# Nanobody substitutions against the DNA ligase of Tetragenococcus muriaticus

Target, possibly a single domain of the ligase: MAEVDSVFKDQTVVLTGKLNHYTRADAKNRIENLGGKVTESVSQSTDIVVAGEDAGSKLTKAQDLNITVWNEDQMVEAFEDSST

Starting nanobody, numbered sequentially along the chain: QVQLQESGGGLVQAGGSLRLSCAASGNSFRINNYGWYRQAPGKEREFVAGITPLGKTEYADSVKGRFTISRDNAKNTVYLQMNSLKPEDTAVYYCAVGLRYLGWGPSDMSYWGQGTQVTVSS

Predicted structure:
Amino acid sequence: MAEVDSVFKDQTVVLTGKLNHYTRADAKNRIENLGGKVTESVSQSTDIVVAGEDAGSKLTKAQDLNITVWNEDQMVEAFEDSST
Amino acid sequence: QVQLQESGGGLVQAGGSLRLSCAASGNSFRINNYGWYRQAPGKEREFVAGITPLGKTEYADSVKGRFTISRDNAKNTVYLQMNSLKPEDTAVYYCAVGLRYLGWGPSDMSYWGQGTQVTVSS
Repeated sequence: MAEVDSVFKDQTVVLTGKLNHYTRADAKNRIENLGGKVTESVSQSTDIVVAGEDAGSKLTKAQDLNITVWNEDQMVEAFEDSST
Repeated sequence: QVQLQESGGGLVQAGGSLRLSCAASGNSFRINNYGWYRQAPGKEREFVAGITPLGKTEYADSVKGRFTISRDNAKNTVYLQMNSLKPEDTAVYYCAVGLRYLGWGPSDMSYWGQGTQVTVSS
């Protein structure tokens, strides 16, 4: 398998809220192509929650579990950094 | 949880240089925001410099052009190179990690180091 060197490599990511630059499906596909794993539920194994607008209980759970939270701009920046 | 340990502080003459180090342990280093803050006696803790997971940097106006923040993901370490030091740079310098995208205010940071003293004499 091809190796991927990105900030998402081996990271478990949850997407929540409304994204403005990507659909959730497109964001999921990009994260997975960069070596990440996208799951639907926040748990202790979650590394990053990407919170769009009006993020709900998943953001609250990430905060309660001290999980790193990114906004959409940080995610997009990571996509662009890896595309060179 | 994340633990942070600063080092590299000390006494230096005005115009001199120091390099501060912040060793991080615990959760994944690569995905978090790191910042340097300082607190002089009788003053509030203030933002000095910050670095994002992708290496983007931000600086307080008072240190732009003189201080450089960097990170070494292989060593789980954040650095602050301080050049052209002035007496007003005298403070306790703190390393902090932000798990949130909320900003660089002290209340936005999640974990703090214990601080390292920097004293700049004229």

All structures and binding effects described here came from computational prediction, not from laboratory measurement.

## CDR2 and CDR3 contacts

The first variant carried glycine in place of Leu54 and arginine in place of Lys56, both in CDR2. Leu54 had rested against target Val7, Glu77, Ala78 and Asp81, and Lys56 had formed a salt bridge with Glu77. With these substitutions, binding was predicted to weaken, so the starting design remained the baseline. Arg56 kept the salt bridge, but Gly54 only grazed the target. The lost nonpolar packing probably outweighed new hydrogen bonds from binder Asn33 and Thr52.

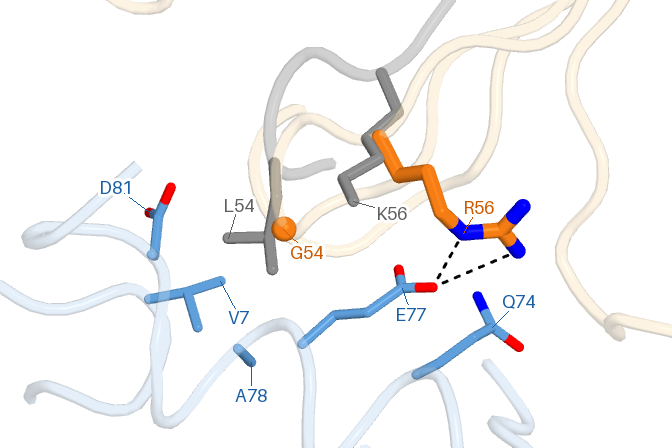
Glycine at 54 and arginine at 56 near target Val7, Glu77, Ala78 and Asp81, with old side chains gray, new ones orange and target residues blue. Here and below, any dashes link polar atoms that lie close in one sampled model; the text counts only contacts that most of the models share.

Methionine was tried in place of CDR3 Leu99, which lay against target Asn66 and made a backbone-to-backbone hydrogen bond with Val69. The modelled complex was about as tight, and leucine stayed. Met99 kept the bond and leaned on target Thr68 instead, suggesting that either aliphatic chain fitted.

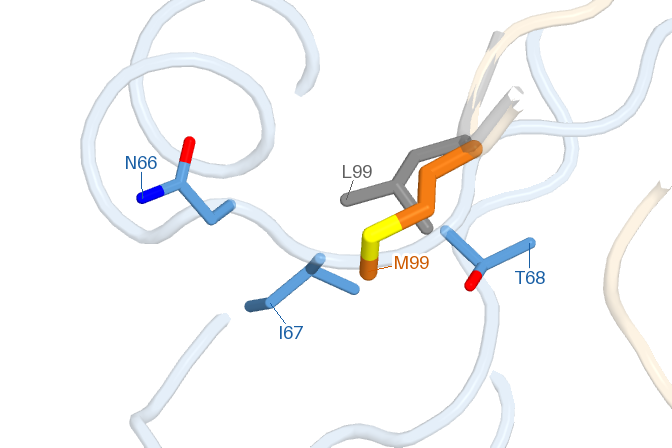
Methionine at 99 beside target Asn66, Ile67 and Thr68.

Proline in place of Leu99 was paired with glutamate in place of CDR1 Arg30, which had touched target Val7 and formed a salt bridge with Asp5. The pair rendered the binder far less sticky in the prediction and was dropped. No reliable pose emerged. Glutamate might have repelled Asp5, and proline lacks the backbone NH that the Val69 pairing may have needed.

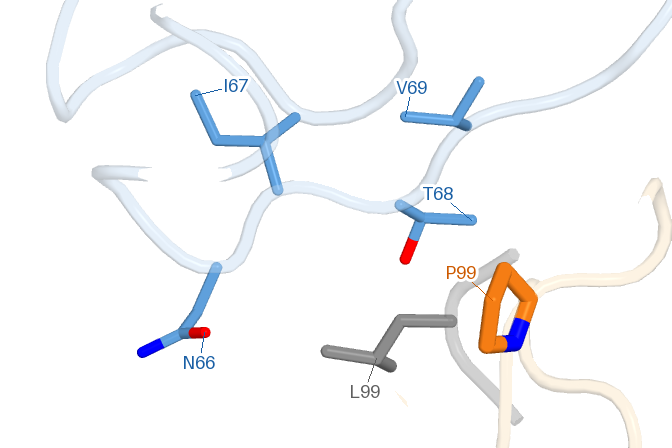
Proline at 99, overlaid on the baseline pose near target Asn66, Thr68 and Val69.

Another variant had glutamate in place of Leu54 and aspartate in place of CDR3 Tyr101, which had packed against target Gln74. It was predicted to associate far less readily than the baseline and was discarded. Its placement was uncertain, but new negative charges plausibly suited a helix bearing target Glu77 and Asp81 poorly.

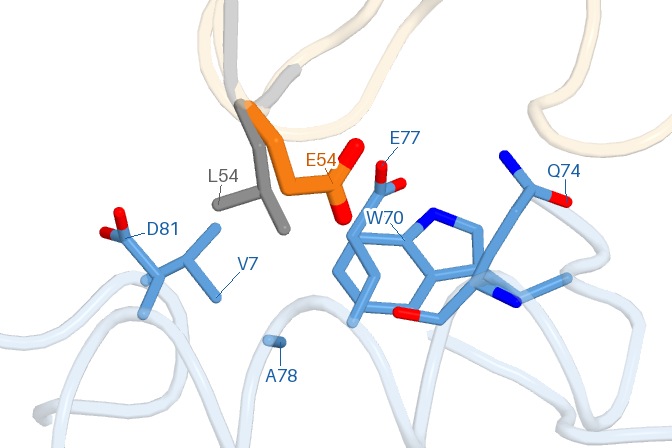
Glutamate at 54, overlaid on the baseline pose near target Trp70, Glu77 and Asp81.

## The surface around target Trp70

Valine in place of CDR1 Ile31 accompanied methionine in place of Leu54. Ile31 had contacted target Gln11, Asp47, Ile48 and Thr68 and hydrogen-bonded through its backbone to Trp70. Predicted binding improved, and this variant became the baseline. Val31 kept that bond and traded Asp47 for packing on Trp70, while Met54 covered target Glu77, Ala78 and Asp81. Either nonpolar replacement might have supplied the better fit.

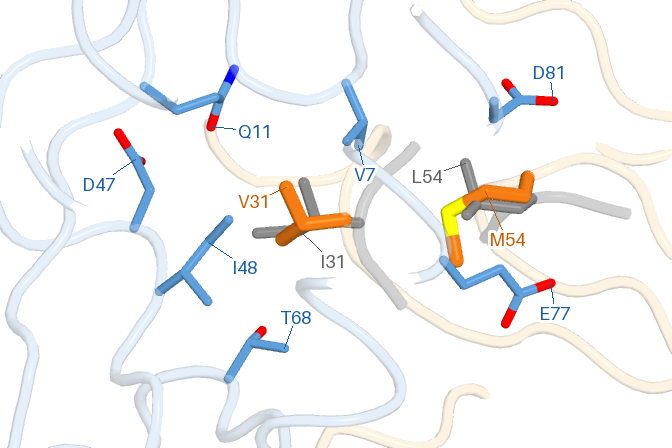
Valine at 31 and methionine at 54 with target Val7, Gln11, Ile48, Thr68, Glu77 and Asp81.

Leucine was then placed at Tyr101, which by now only brushed target Val69 and Gln74. The computed complex was tighter, and Leu101 joined the baseline. Leucine itself hardly reached Gln74, so the benefit was probably indirect. Met54 gained packing on target Trp70 as Val31 lost it, binder Asn27 bonded to the backbone of target Asn66, and binder Ser28 switched its hydrogen bond from target Asp47 to Gln11.

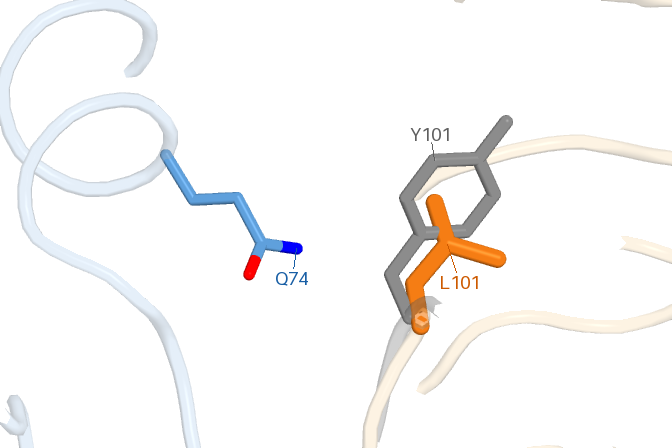
Leucine at 101 near target Gln74.

Phenylalanine in place of Arg30 was combined with isoleucine in place of CDR2 Pro53. Arg30 had engaged target Asp5, Ser6 and Val7, and Pro53 had sat against Trp70. These substitutions made the modelled binder far less sticky and were rejected. No dependable pose was found, although removing arginine's polar bonds or proline's loop constraint could have been responsible.

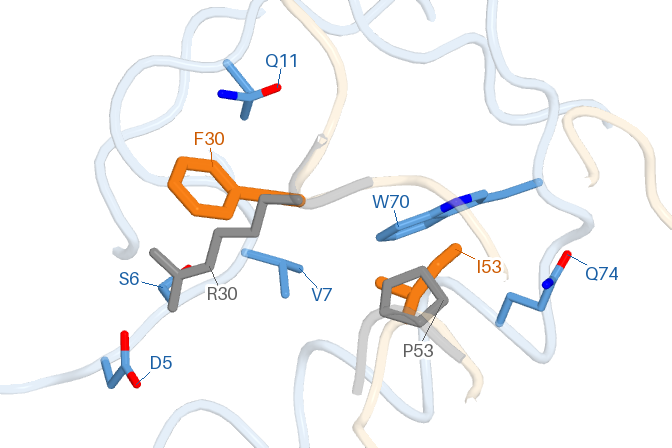
Phenylalanine at 30 and isoleucine at 53 with target Asp5, Ser6, Val7 and Trp70.

## Target Asp47 and the Asn66–Trp70 loop

One variant placed histidine at CDR1 Ser28, then bonded to target Gln11, and phenylalanine at Leu99, beside target Asn66. It was expected to associate less readily, and the baseline stood. His28 bonded to target Asp47, Phe99 retained leucine's contacts, and binder Asn27 lost its bond. The larger rings may have fitted awkwardly, though the contacts showed no clear cause.

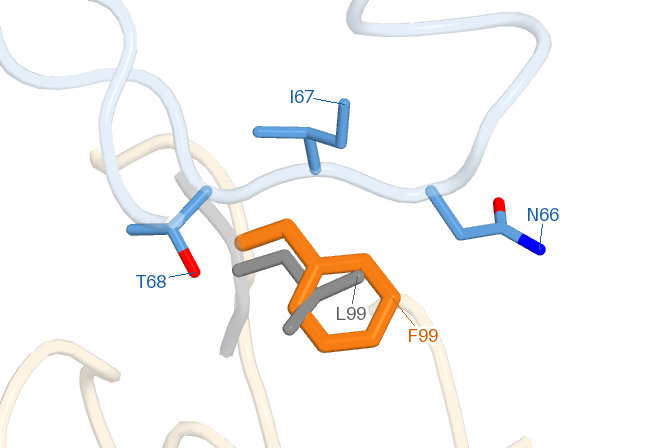
Phenylalanine at 99 beside target Asn66, Ile67 and Thr68.

Threonine in place of Asn27 came with isoleucine in place of Asn32. These CDR1 asparagines had hydrogen-bonded to the target's Asn66 backbone and Thr68, respectively. Predicted binding weakened greatly, and neither substitution was kept. Thr27 made no lasting contact, and Ile32 scarcely met Thr68. Isoleucine's side chain cannot hydrogen-bond, which likely contributed.

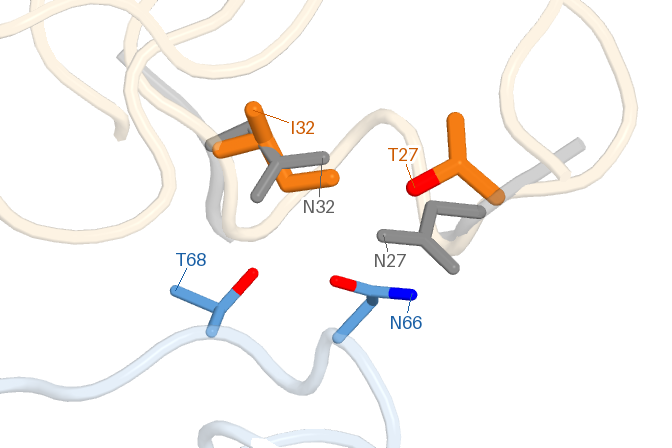
Threonine at 27 and isoleucine at 32 with target Asn66 and Thr68.

Glutamine replaced CDR1 Asn33, which had lightly touched target Gln74, while alanine replaced Pro53, against target Trp70. The modelled complex was weaker, leaving the baseline unchanged. Gln33 had no stable partner, and Ala53 only skimmed target Val7 and Trp70. Losing the fit of the proline ring against tryptophan was a plausible cause.

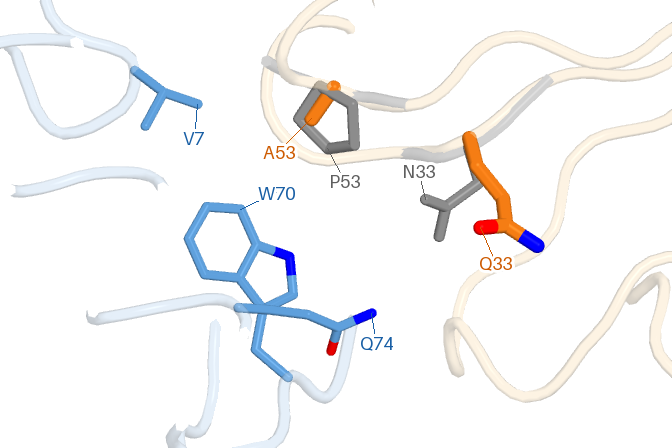
Glutamine at 33 and alanine at 53 with target Val7, Trp70 and Gln74.

Histidine alone was tested in place of Leu99, next to target Asn66 and Val69. It left the binder less sticky in the model and was set aside. His99 kept the Val69 bond and added one to the Asn66 backbone, while binder Asn27 lost its own and Ser28 shifted to target Asp47. As with phenylalanine, a rigid ring perhaps suited this site less than an aliphatic chain.

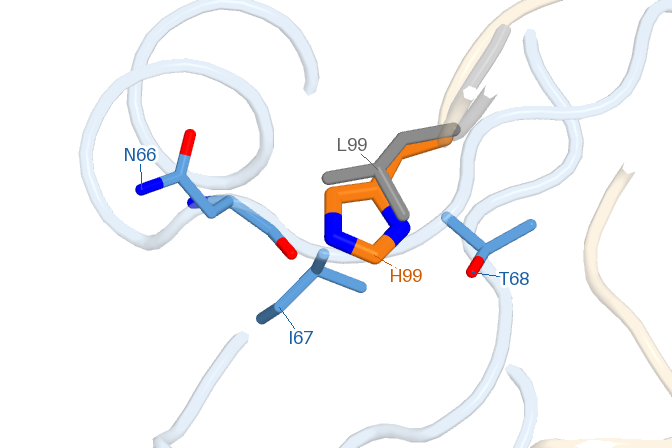
Histidine at 99 beside target Asn66, Ile67 and Thr68.

## The flanks of the interface

Arginine in place of Ser28, the partner of target Gln11, was paired with histidine in place of Met54, which spanned target Trp70, Glu77, Ala78 and Asp81. The variant was predicted to associate less readily and was not retained. Arg28 gained a salt bridge with target Asp47 and bonds to the Gln44 and Thr46 backbones, but His54 packed only on Glu77. The new polar bonds apparently did not repay the lost packing.

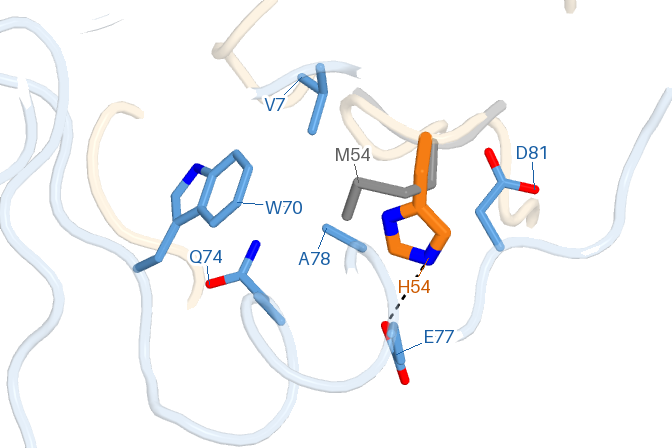
Histidine at 54 near target Trp70, Glu77, Ala78 and Asp81.

In CDR3, proline replaced Arg100, which lay on target Val69, and phenylalanine replaced Leu101, at the edge of target Gln74. Binding was computed to weaken, so the baseline held. Both new residues made only marginal contact. Proline may have given up packing or distorted the loop beside Leu99.

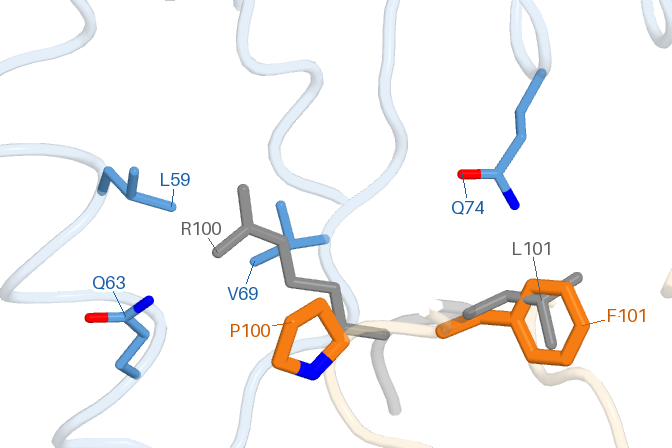
Proline at 100 and phenylalanine at 101 with target Leu59, Gln63, Val69 and Gln74.

Threonine in place of Asn32, bonded to target Thr68, was combined with serine in place of CDR3 Tyr111, which had grazed target Asn66. The predicted complex was tighter, and this became the baseline. Thr32 preserved the bond, whereas Ser111 made no steady contact. Binder Ser28 moved onto target Asp47, Val31 regained packing on Trp70, and Asn27 lost its bond. CDR1 seemed to settle more favorably, but neither substitution could be credited alone.

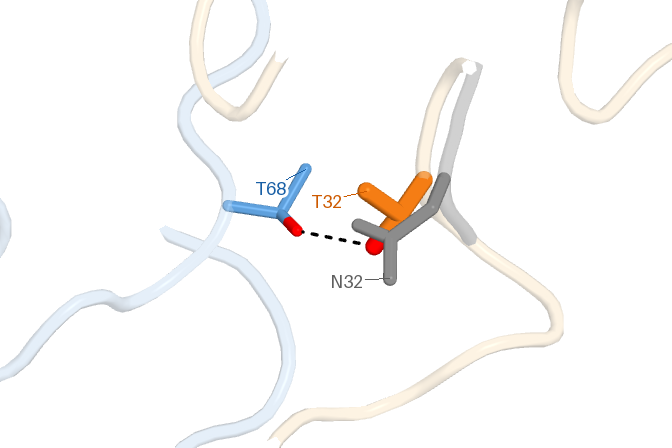
Threonine at 32 beside target Thr68.

Methionine replaced Arg100, now against target Leu59 and Val69, and alanine replaced CDR3 Ser107, which had no steady contact. The modelled binder was about as sticky as before, and the baseline was kept. Met100 still packed on Val69 and Ala107 stayed clear, suggesting that chain length mattered more than charge at 100.

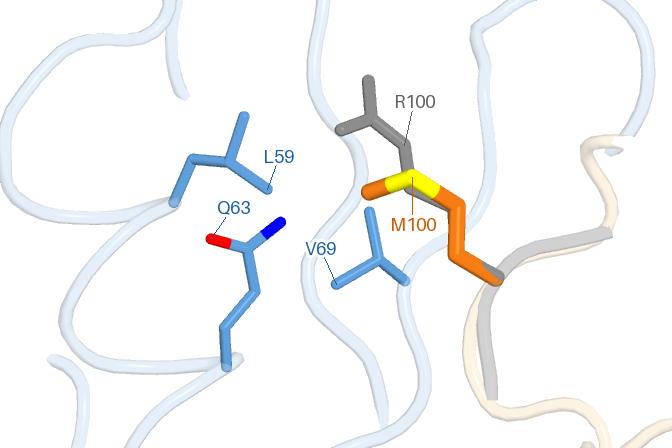
Methionine at 100 near target Leu59, Gln63 and Val69.

Phenylalanine in place of Asn27 accompanied glycine in place of Ser28. Asn27 had only brushed target Asn66 and Thr68, while Ser28 had bonded to and packed on Asp47. This variant was predicted to associate less readily and was dropped. Neither new residue held a contact, and binder Val31 lost its packing on target Trp70. Removing the serine hydroxyl probably loosened CDR1.

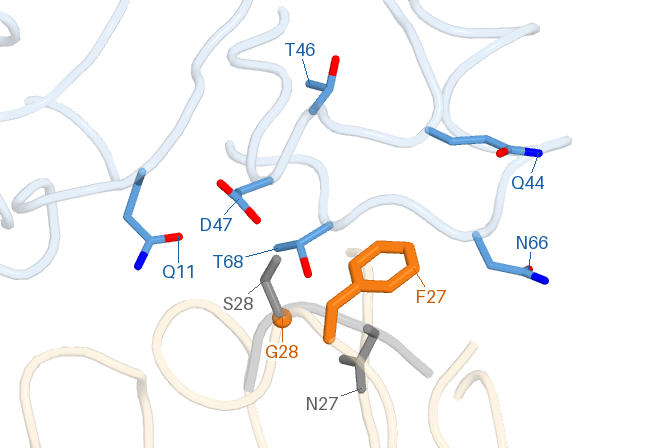
Phenylalanine at 27 and glycine at 28 with target Gln11, Asp47, Asn66 and Thr68.

## The interface as a whole

The best design carried Val31, Thr32, Met54, Leu101 and Ser111. It had a confidently modelled interface and was predicted to bind far better than the starting nanobody.

Final sequence: QVQLQESGGGLVQAGGSLRLSCAASGNSFRVTNYGWYRQAPGKEREFVAGITPMGKTEYADSVKGRFTISRDNAKNTVYLQMNSLKPEDTAVYYCAVGLRLLGWGPSDMSSWGQGTQVTVSS

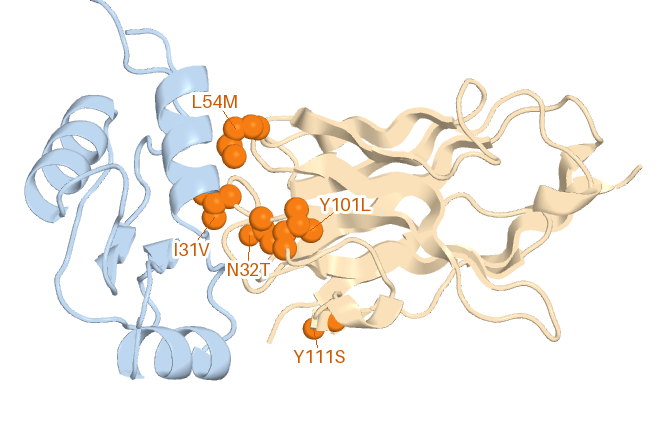
The final complex, with the target pale blue, the binder pale orange and the substituted side chains as orange spheres.

The predictions favored nonpolar packing around target Trp70 from binder Val31, Pro53 and Met54, with methionine extending onto the Glu77–Asp81 helix. They also favored small hydrogen-bonding side chains at binder positions 28 and 32, facing target Asp47 and Thr68. Leucine or methionine suited position 99, whose backbone paired with target Val69, and a long chain suited 100. Leucine was preferred over tyrosine at 101. Lys56 supplied a positive charge opposite target Glu77, and Arg30 lay on target Val7, although its Asp5 salt bridge was absent from the final model.

The predictions disfavored acidic residues near the target's acidic patches, glycine or histidine at 54, proline at 99 or 100, aromatic rings at 99, isoleucine at 32, and replacement of Arg30 or Pro53. Most of these were tested only in pairs, so their individual costs remained inferences.